User: The target is the BON domain-containing protein from Cupriavidus, possibly just one domain of it: METVKRLLSDSAITIKVRVELIAAKGLDSTGIKVSTNNGVVHLGGKVKNDNDHLAALKAAVSVTGVDTVDDEMQVGG
The starting binder is an 81-residue minibinder: SNSRRKKRLKKAIERLRKMIEKGDSEDLEEMVEFFQEIMDEFDDMISEGELSKEDQKDFAEKMKDLADKLEKLVELNEEED

In silico complex, binder last:
């Protein structure tokens, strides 16, 4: 039960972040990779410009349960 | 093709939904593992450019709904302990 709860919590955070990324107006989130480990959201991959980078970070931190975001995204490819 | 992967993903989501509705506590770990497999495939399809924006939104909302239901099911099993 405890392992199941941890895995579910991380997975629920990941999909909620993905929902926010997709919903963010003007953000192309196609190149963004999202995972969550023990409550830490890892954002990776590539964003087109600084505006998309900021929008992706704002989307991730807006999700309930996200305490820390590990930002490994690269701007411009 | 994109059509085949989308159909497979839709079927996986529906299968998981039915498992959750059945609500057997013995299957909770399998449900969560299956959810993670669905998420991995979804992420792969996004990064490979295989889903339109509309499809991404549709799948993401369905998966968020499943996650909410799974969290509720886990909470109900905790209260019965």
């Amino acid at each position: 039960m405890e392992t199941v709860k941890r895995l579910l919590s991380d997975s629920a955070i990941t999909i909620k972040v993905r929902v926010e990324l997709i919903a963010a107006k003007g953000l192309d989130s196609t190149g963004i990779k999202v995972s969550t480990n023990n409550g830490v959201v890892h954002l990776g991959g590539k964003v087109k410009n600084d505006n998309d980078h900021l929008a992706a970070l704002k989307a991730a931190v807006s999700v309930t349960g996200v305490d820390t975001v590990d930002d490994e995204m690269q701007v411009g490819g | 093709s994109n059509s085949r992967r989308k159909k497979r993903l839709k079927k996986a989501i529906e299968r998981l939904r039915k498992m959750i509705e059945k609500g057997d506590s013995e299957d909770l770990e399998e449900m969560v593992e299956f959810f993670q497999e669905i998420m991995d495939e979804f992420d792969d399809m996004i990064s490979e450019g295989e889903l339109s924006k509309e499809d991404q939104k549709d799948f993401a909302e369905k998966m968020k709904d499943l996650a909410d239901k799974l969290e509720k099911l886990v909470e109900l099993n905790e209260e019965e302990d």
Where do they meet?

Model: Binder helices 2 and 3 lie against a mostly helical stretch of the target. It presents hydrophobic Val4, Leu8, Ile15, Val19 and Ile22, polar Ser11 and Thr14, and positively charged Lys5, Lys16 and Arg18. All structures and binding effects here are computed, not measured.

User: What does p.Gln56Asn+p.Leu70Ser do to the binder?

Model: Predicted affinity falls sharply. Both sit in helix 3. Asn56 still meets target Ile22, but Ser70 only grazes Leu8, which Leu70 rests against. Binder Glu71 also leaves Leu8, and Glu78 loses its salt bridge to target Lys5. Lost hydrophobic cover is a plausible cause, though the replacements are not separated. The starting sequence remains the working design.

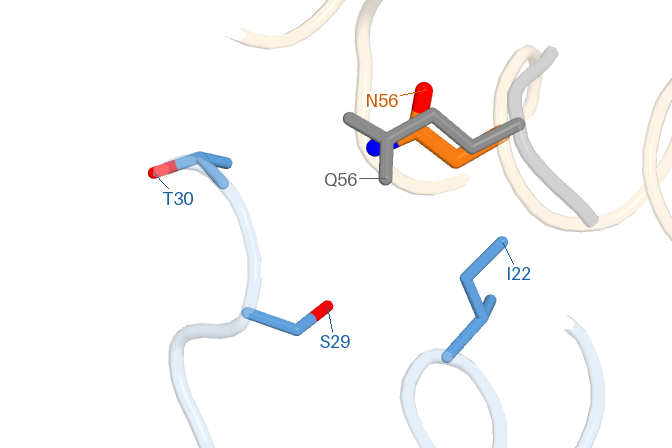
Close-up of p.Gln56Asn, with the old side chain gray, the new one orange, and target Ile22, Ser29 and Thr30 blue. Here and below, any dashes link polar atoms that lie close in one sampled model; the text follows the consensus of the predictions, so the two can differ.

User: And p.Glu71Tyr, in helix 3?

Model: It is computed to be unfavorable. Tyrosine keeps the contact with target Leu8 but cannot form glutamate's salt bridge to Lys16. Binder Asp68 loses its own bridge to Lys16, while Val32 and Lys64 lose packing, so the bulky ring may disturb the surrounding fit.

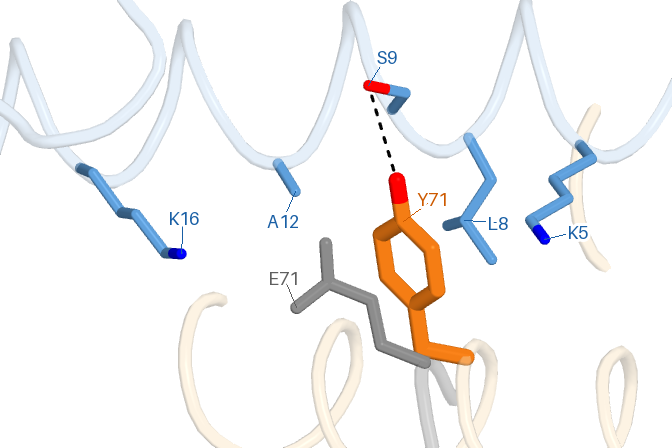
p.Glu71Tyr with target Lys5, Leu8, Ser9, Ala12 and Lys16.

User: How does p.Lys53Val fare?

Model: Predicted affinity is about the same. In helix 3, Lys53 donates a hydrogen bond to the backbone of target Leu27, whereas valine merely brushes Ile22. That bond appears dispensable, but with no gain, lysine stays.

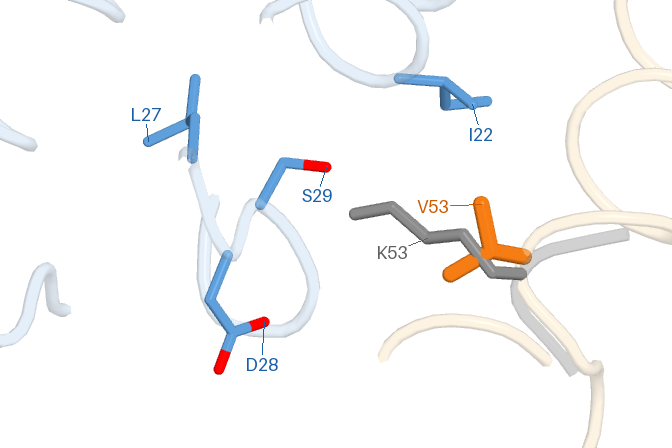
p.Lys53Val with target Ile22, Leu27, Asp28 and Ser29.

User: What about p.Glu71Leu?

Model: This is computed to be neutral, so Glu71 stays. Leucine keeps the packing against target Leu8 and gives up the Lys16 salt bridge. Losing that bridge therefore seems insufficient to explain the tyrosine result, which more likely reflects size or shape.

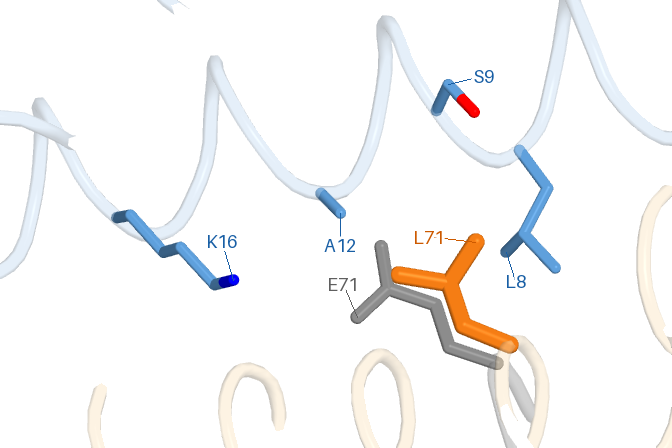
p.Glu71Leu with target Leu8, Ser9, Ala12 and Lys16.

User: What happens with p.Asp43Val+p.Glu71Met?

Model: Predicted affinity hardly moves, and neither is kept. Val43, in helix 2, trades a salt bridge with target Arg18 for contacts with Ile22 and Thr30. Met71 lies against Ala12, Ile13 and Lys16, without a salt bridge. The binder shifts, and its Gln36 now hydrogen-bonds to Arg18, so new contacts may offset those lost.

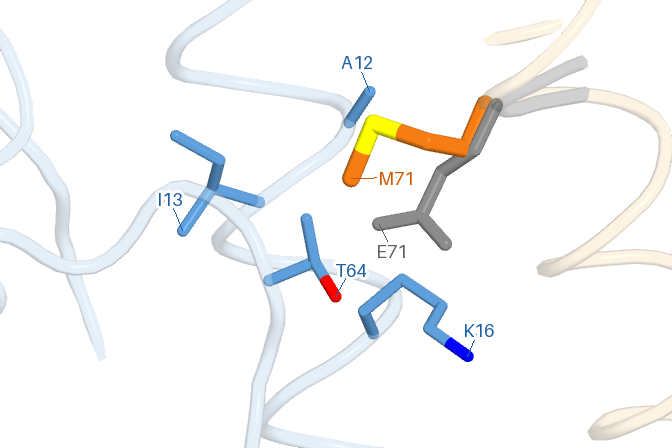
p.Glu71Met with target Ala12, Ile13, Lys16 and Thr64, the old binder laid onto the new pose.

User: How does p.Leu70Tyr compare with the working design?

Model: Predicted affinity falls. Tyrosine still touches target Leu8, and binder Phe42 gains a contact with Arg18, but Val32 comes away from target Val4. Leucine's smaller, wholly nonpolar side chain may fit better, although the contacts do not settle the cause.

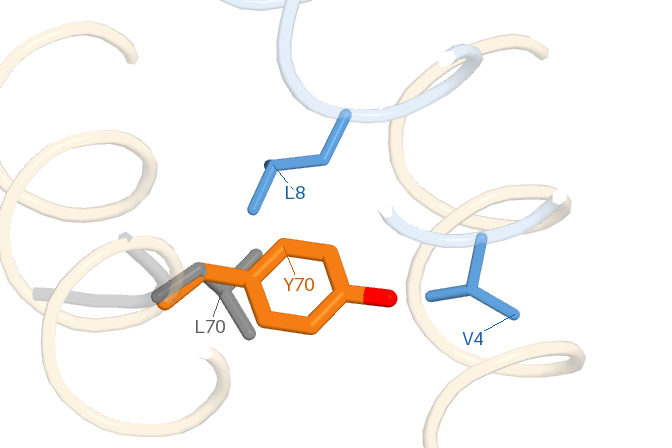
p.Leu70Tyr with target Val4 and Leu8.

User: And p.Gln56Leu+p.Glu78Ser?

Model: The pair is computed to make little difference and is not adopted. Leu56 meets target Ile22 as glutamine does. Ser78, late in helix 3, offers Lys5 a hydrogen bond in place of packing and a salt bridge. Binder Met39 and Ala60 lose contacts with Ser11 and Val19, with no evident net cost.

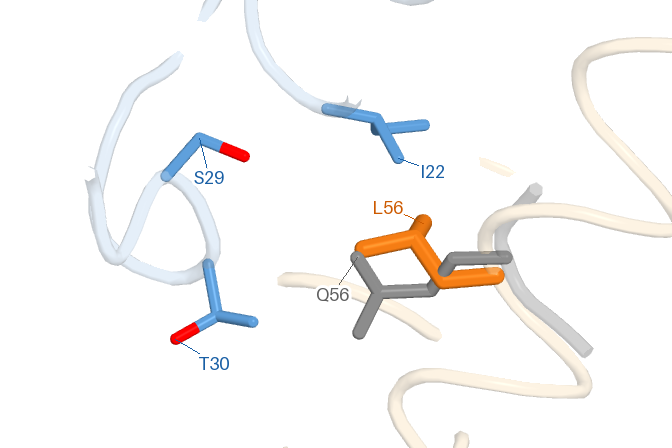
p.Gln56Leu with target Ile22, Ser29 and Thr30.

User: What does p.Lys64Ser do?

Model: Predicted affinity rises. Lys64, in helix 3, lies against target Lys16 and Val19, putting two positive charges close together. Serine hydrogen-bonds to Lys16 instead. Relief of repulsion and the new bond probably outweigh the lost packing. This variant becomes the working design.

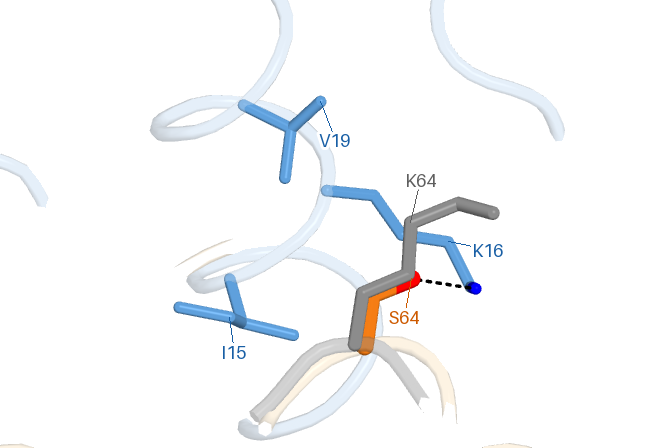
p.Lys64Ser with target Ile15, Lys16 and Val19.

User: From there, what about p.Met63Arg+p.Ser64Ile?

Model: The combination is computed to be strongly unfavorable. In the working design, Met63 rests on target Ile15 and Ser64 bonds to Lys16. Arginine brings charge to a hydrophobic contact and isoleucine lacks a hydroxyl, but the variant cannot be placed reliably on the target, so its contacts are unknown.

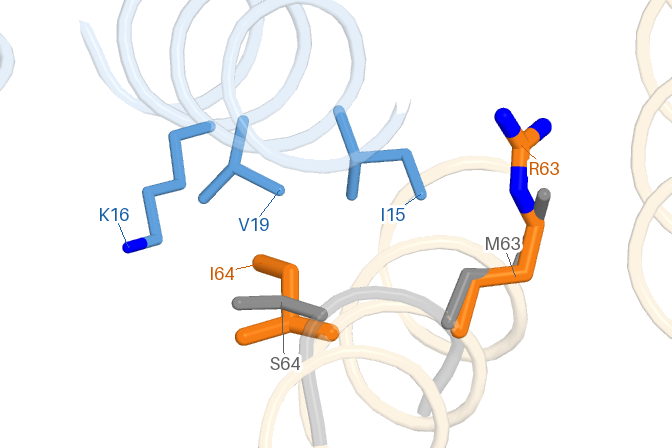
p.Met63Arg+p.Ser64Ile with target Ile15, Lys16 and Val19.

User: And p.Met63Arg alone?

Model: Predicted affinity again falls steeply, with no dependable binding arrangement. Arginine is thus enough for a large loss, probably because burying its charge against target Ile15 is costly. The effect of Ile64 remains unknown, and Met63 and Ser64 stay.

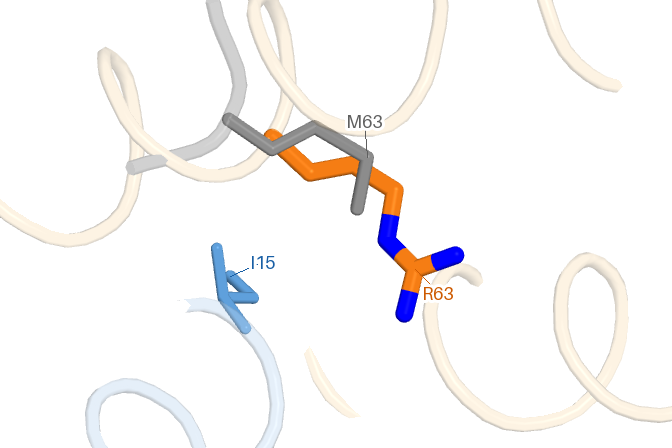
p.Met63Arg with target Ile15.

User: What comes of p.Val74Ile?

Model: The replacement is computed to be unfavorable. Val74, in helix 3, touches target Lys5 and Leu8, while isoleucine retains only Lys5. Despite the similar chemistry, the extra carbon seems to spoil a close fit against Leu8.

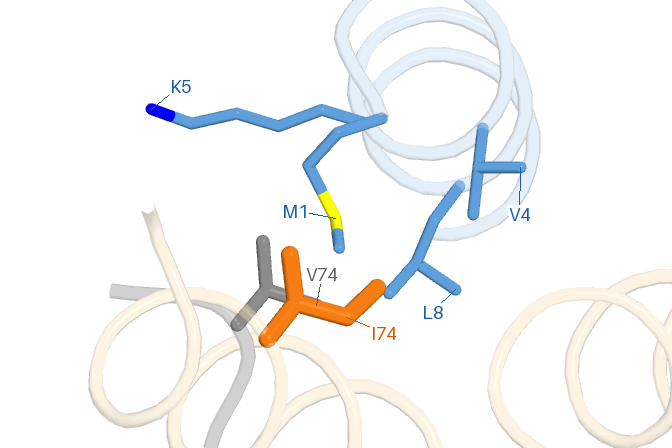
p.Val74Ile with target Met1, Val4, Lys5 and Leu8.

User: How about p.Asp43Glu+p.Glu50Val?

Model: Predicted affinity falls a long way. Glu43 preserves the salt bridge to target Arg18 and reaches Ile22, while loop position 50 has no lasting target contact with either residue. The binder shifts, gaining contacts around Ile15 and Val19 but losing those of its Leu28, Glu29 and Val32 with target Met1 and Val4. Either the longer acid or the altered loop could be responsible.

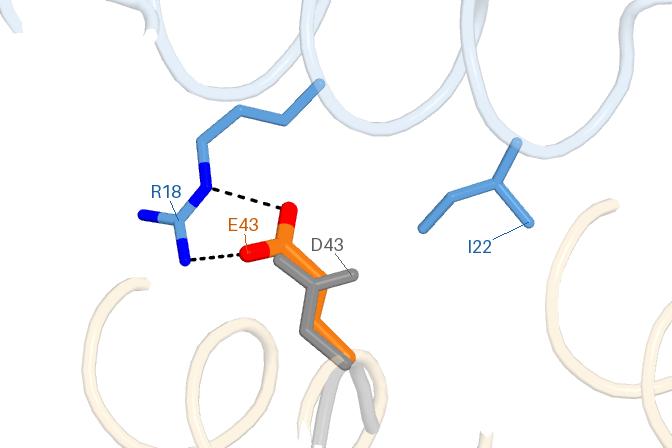
p.Asp43Glu with target Arg18 and Ile22, the old binder laid onto the new pose.

User: What is the effect of p.Glu29Asn+p.Glu78Asn?

Model: Predicted affinity holds roughly steady, and both glutamates stay. Asn29, in helix 2, still touches target Val4. Asn78 loses the salt bridge to Lys5, but binder Glu75 forms one instead, so a neighboring acid may compensate.

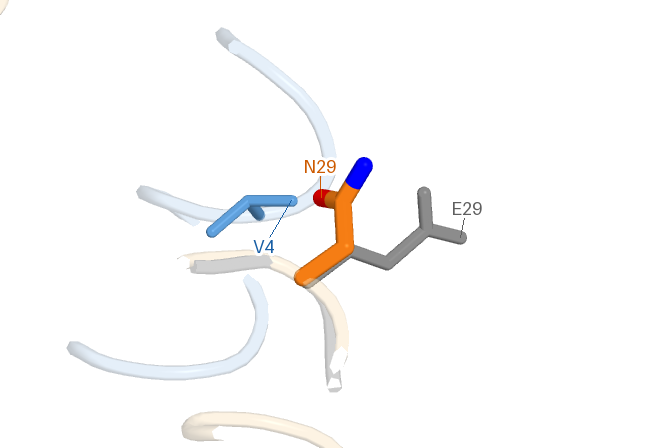
p.Glu29Asn with target Val4.

User: And p.Val32Ala+p.Asp68Arg?

Model: Together they are computed to be highly unfavorable. In helix 2, Val32 covers target Val4 and Leu8, whereas alanine touches only Leu7. In helix 3, Arg68 loses aspartate's salt bridge to Lys16 and makes no stable target contact. Binder Ser64 also loses its bond to Lys16. Reduced packing and charge repulsion may both contribute, but their shares are unknown.

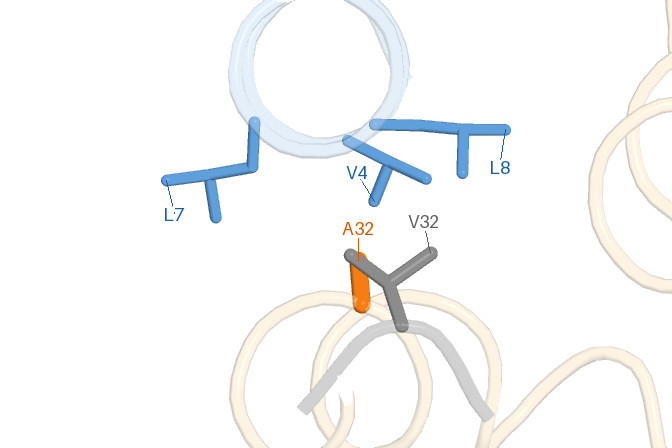
p.Val32Ala with target Val4, Leu7 and Leu8.

User: Does p.Glu78Asp change anything?

Model: Predicted affinity is essentially unchanged, so Glu78 stays. The shorter acid still forms the salt bridge with target Lys5 and also lies against it, while binder Leu28 loses touch with Met1. Either acid appears to suit this position.

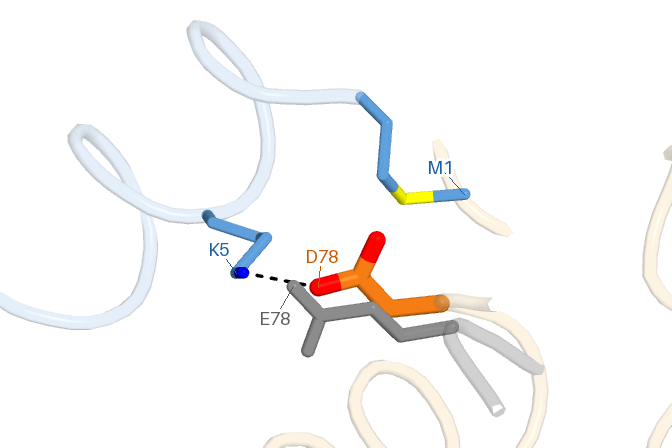
p.Glu78Asp with target Met1 and Lys5.

User: What about p.Met39Gln+p.Lys57Leu?

Model: This variant is computed to be favorable. In helix 2, Gln39 keeps methionine's contacts with target Ser11 and Thr14, and its amide adds a hydrogen bond to the Ser11 backbone. In helix 3, Leu57 settles against hydrophobic Ile22, which lysine only skims. Both look well matched to their surroundings, but neither can be credited alone. Both join Ser64 in the working design.

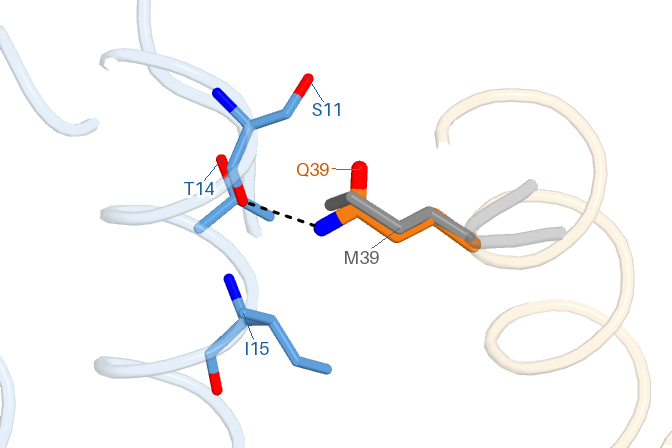
p.Met39Gln with target Ser11, Thr14 and Ile15.

User: How does p.Lys72Arg fare?

Model: It is computed to be neutral and is not kept. Neither side chain at this helix 3 position makes a persistent target contact, and the charge is conserved.

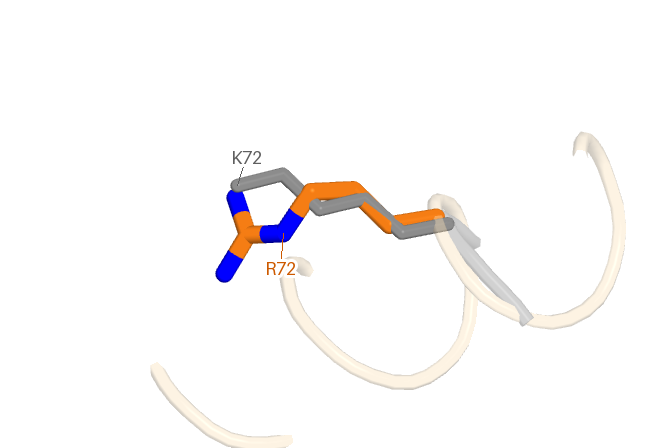
p.Lys72Arg, with no target residue close enough to be drawn.

User: And p.Asn2Ala+p.Glu33Met?

Model: Predicted affinity stays about level, so the working design stands. Position 2, in helix 1, and position 33, in helix 2, do not consistently touch the target before or after, which probably explains the indifference.

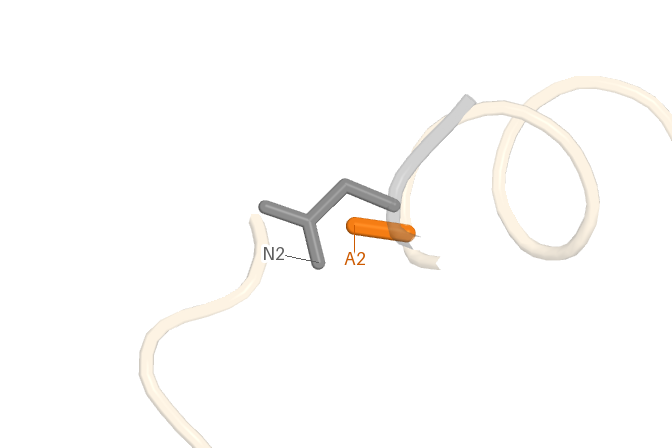
p.Asn2Ala, with no target residue near enough to be drawn.

User: Which design comes out best overall?

Model: The one carrying p.Met39Gln+p.Lys57Leu+p.Lys64Ser, with higher predicted affinity than the start and a confidently modelled interface: SNSRRKKRLKKAIERLRKMIEKGDSEDLEEMVEFFQEIQDEFDDMISEGELSKEDQLDFAEKMSDLADKLEKLVELNEEED

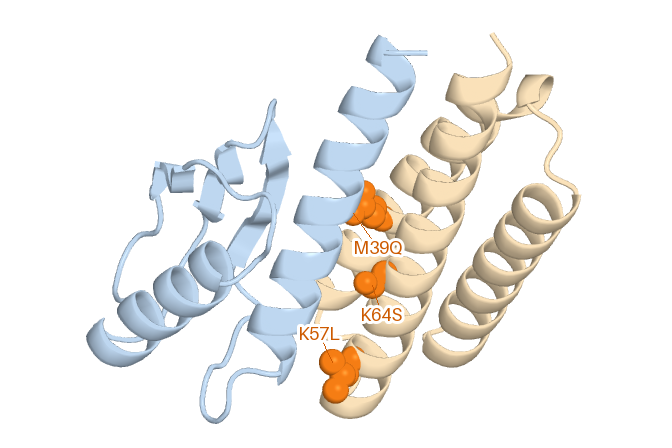
The whole final complex, with the target pale blue, the binder pale orange and side chains that differ from the start as orange spheres.

User: What does this target want from a binder?

Model: The predictions favor closely fitted hydrophobic side chains along the target's helical face. Binder Val32, Leu70 and Val74 surround target Leu8, while Phe35, Phe42 and Met63 cover Ile15. Leu57 against Ile22 and Gln39 bonding to the Ser11 backbone are favored as a pair.

Near target Lys16, the predictions favor small, polar Ser64 over lysine, with acidic Asp68 alongside. Asp43 pairs with target Arg18 and Glu78 with Lys5, though variants lacking either bridge can hold their predicted affinity when other contacts form. Binder positions 53 and 71 also tolerate valine and leucine, respectively.

The predictions argue most clearly against arginine at 63, and also against tyrosine at 70 or 71 and isoleucine at 74. Shrinking Val32 or Leu70, reversing the charge at 68, and lengthening Asp43 or altering loop residue Glu50 all warrant caution, although their large computed losses come only from paired replacements.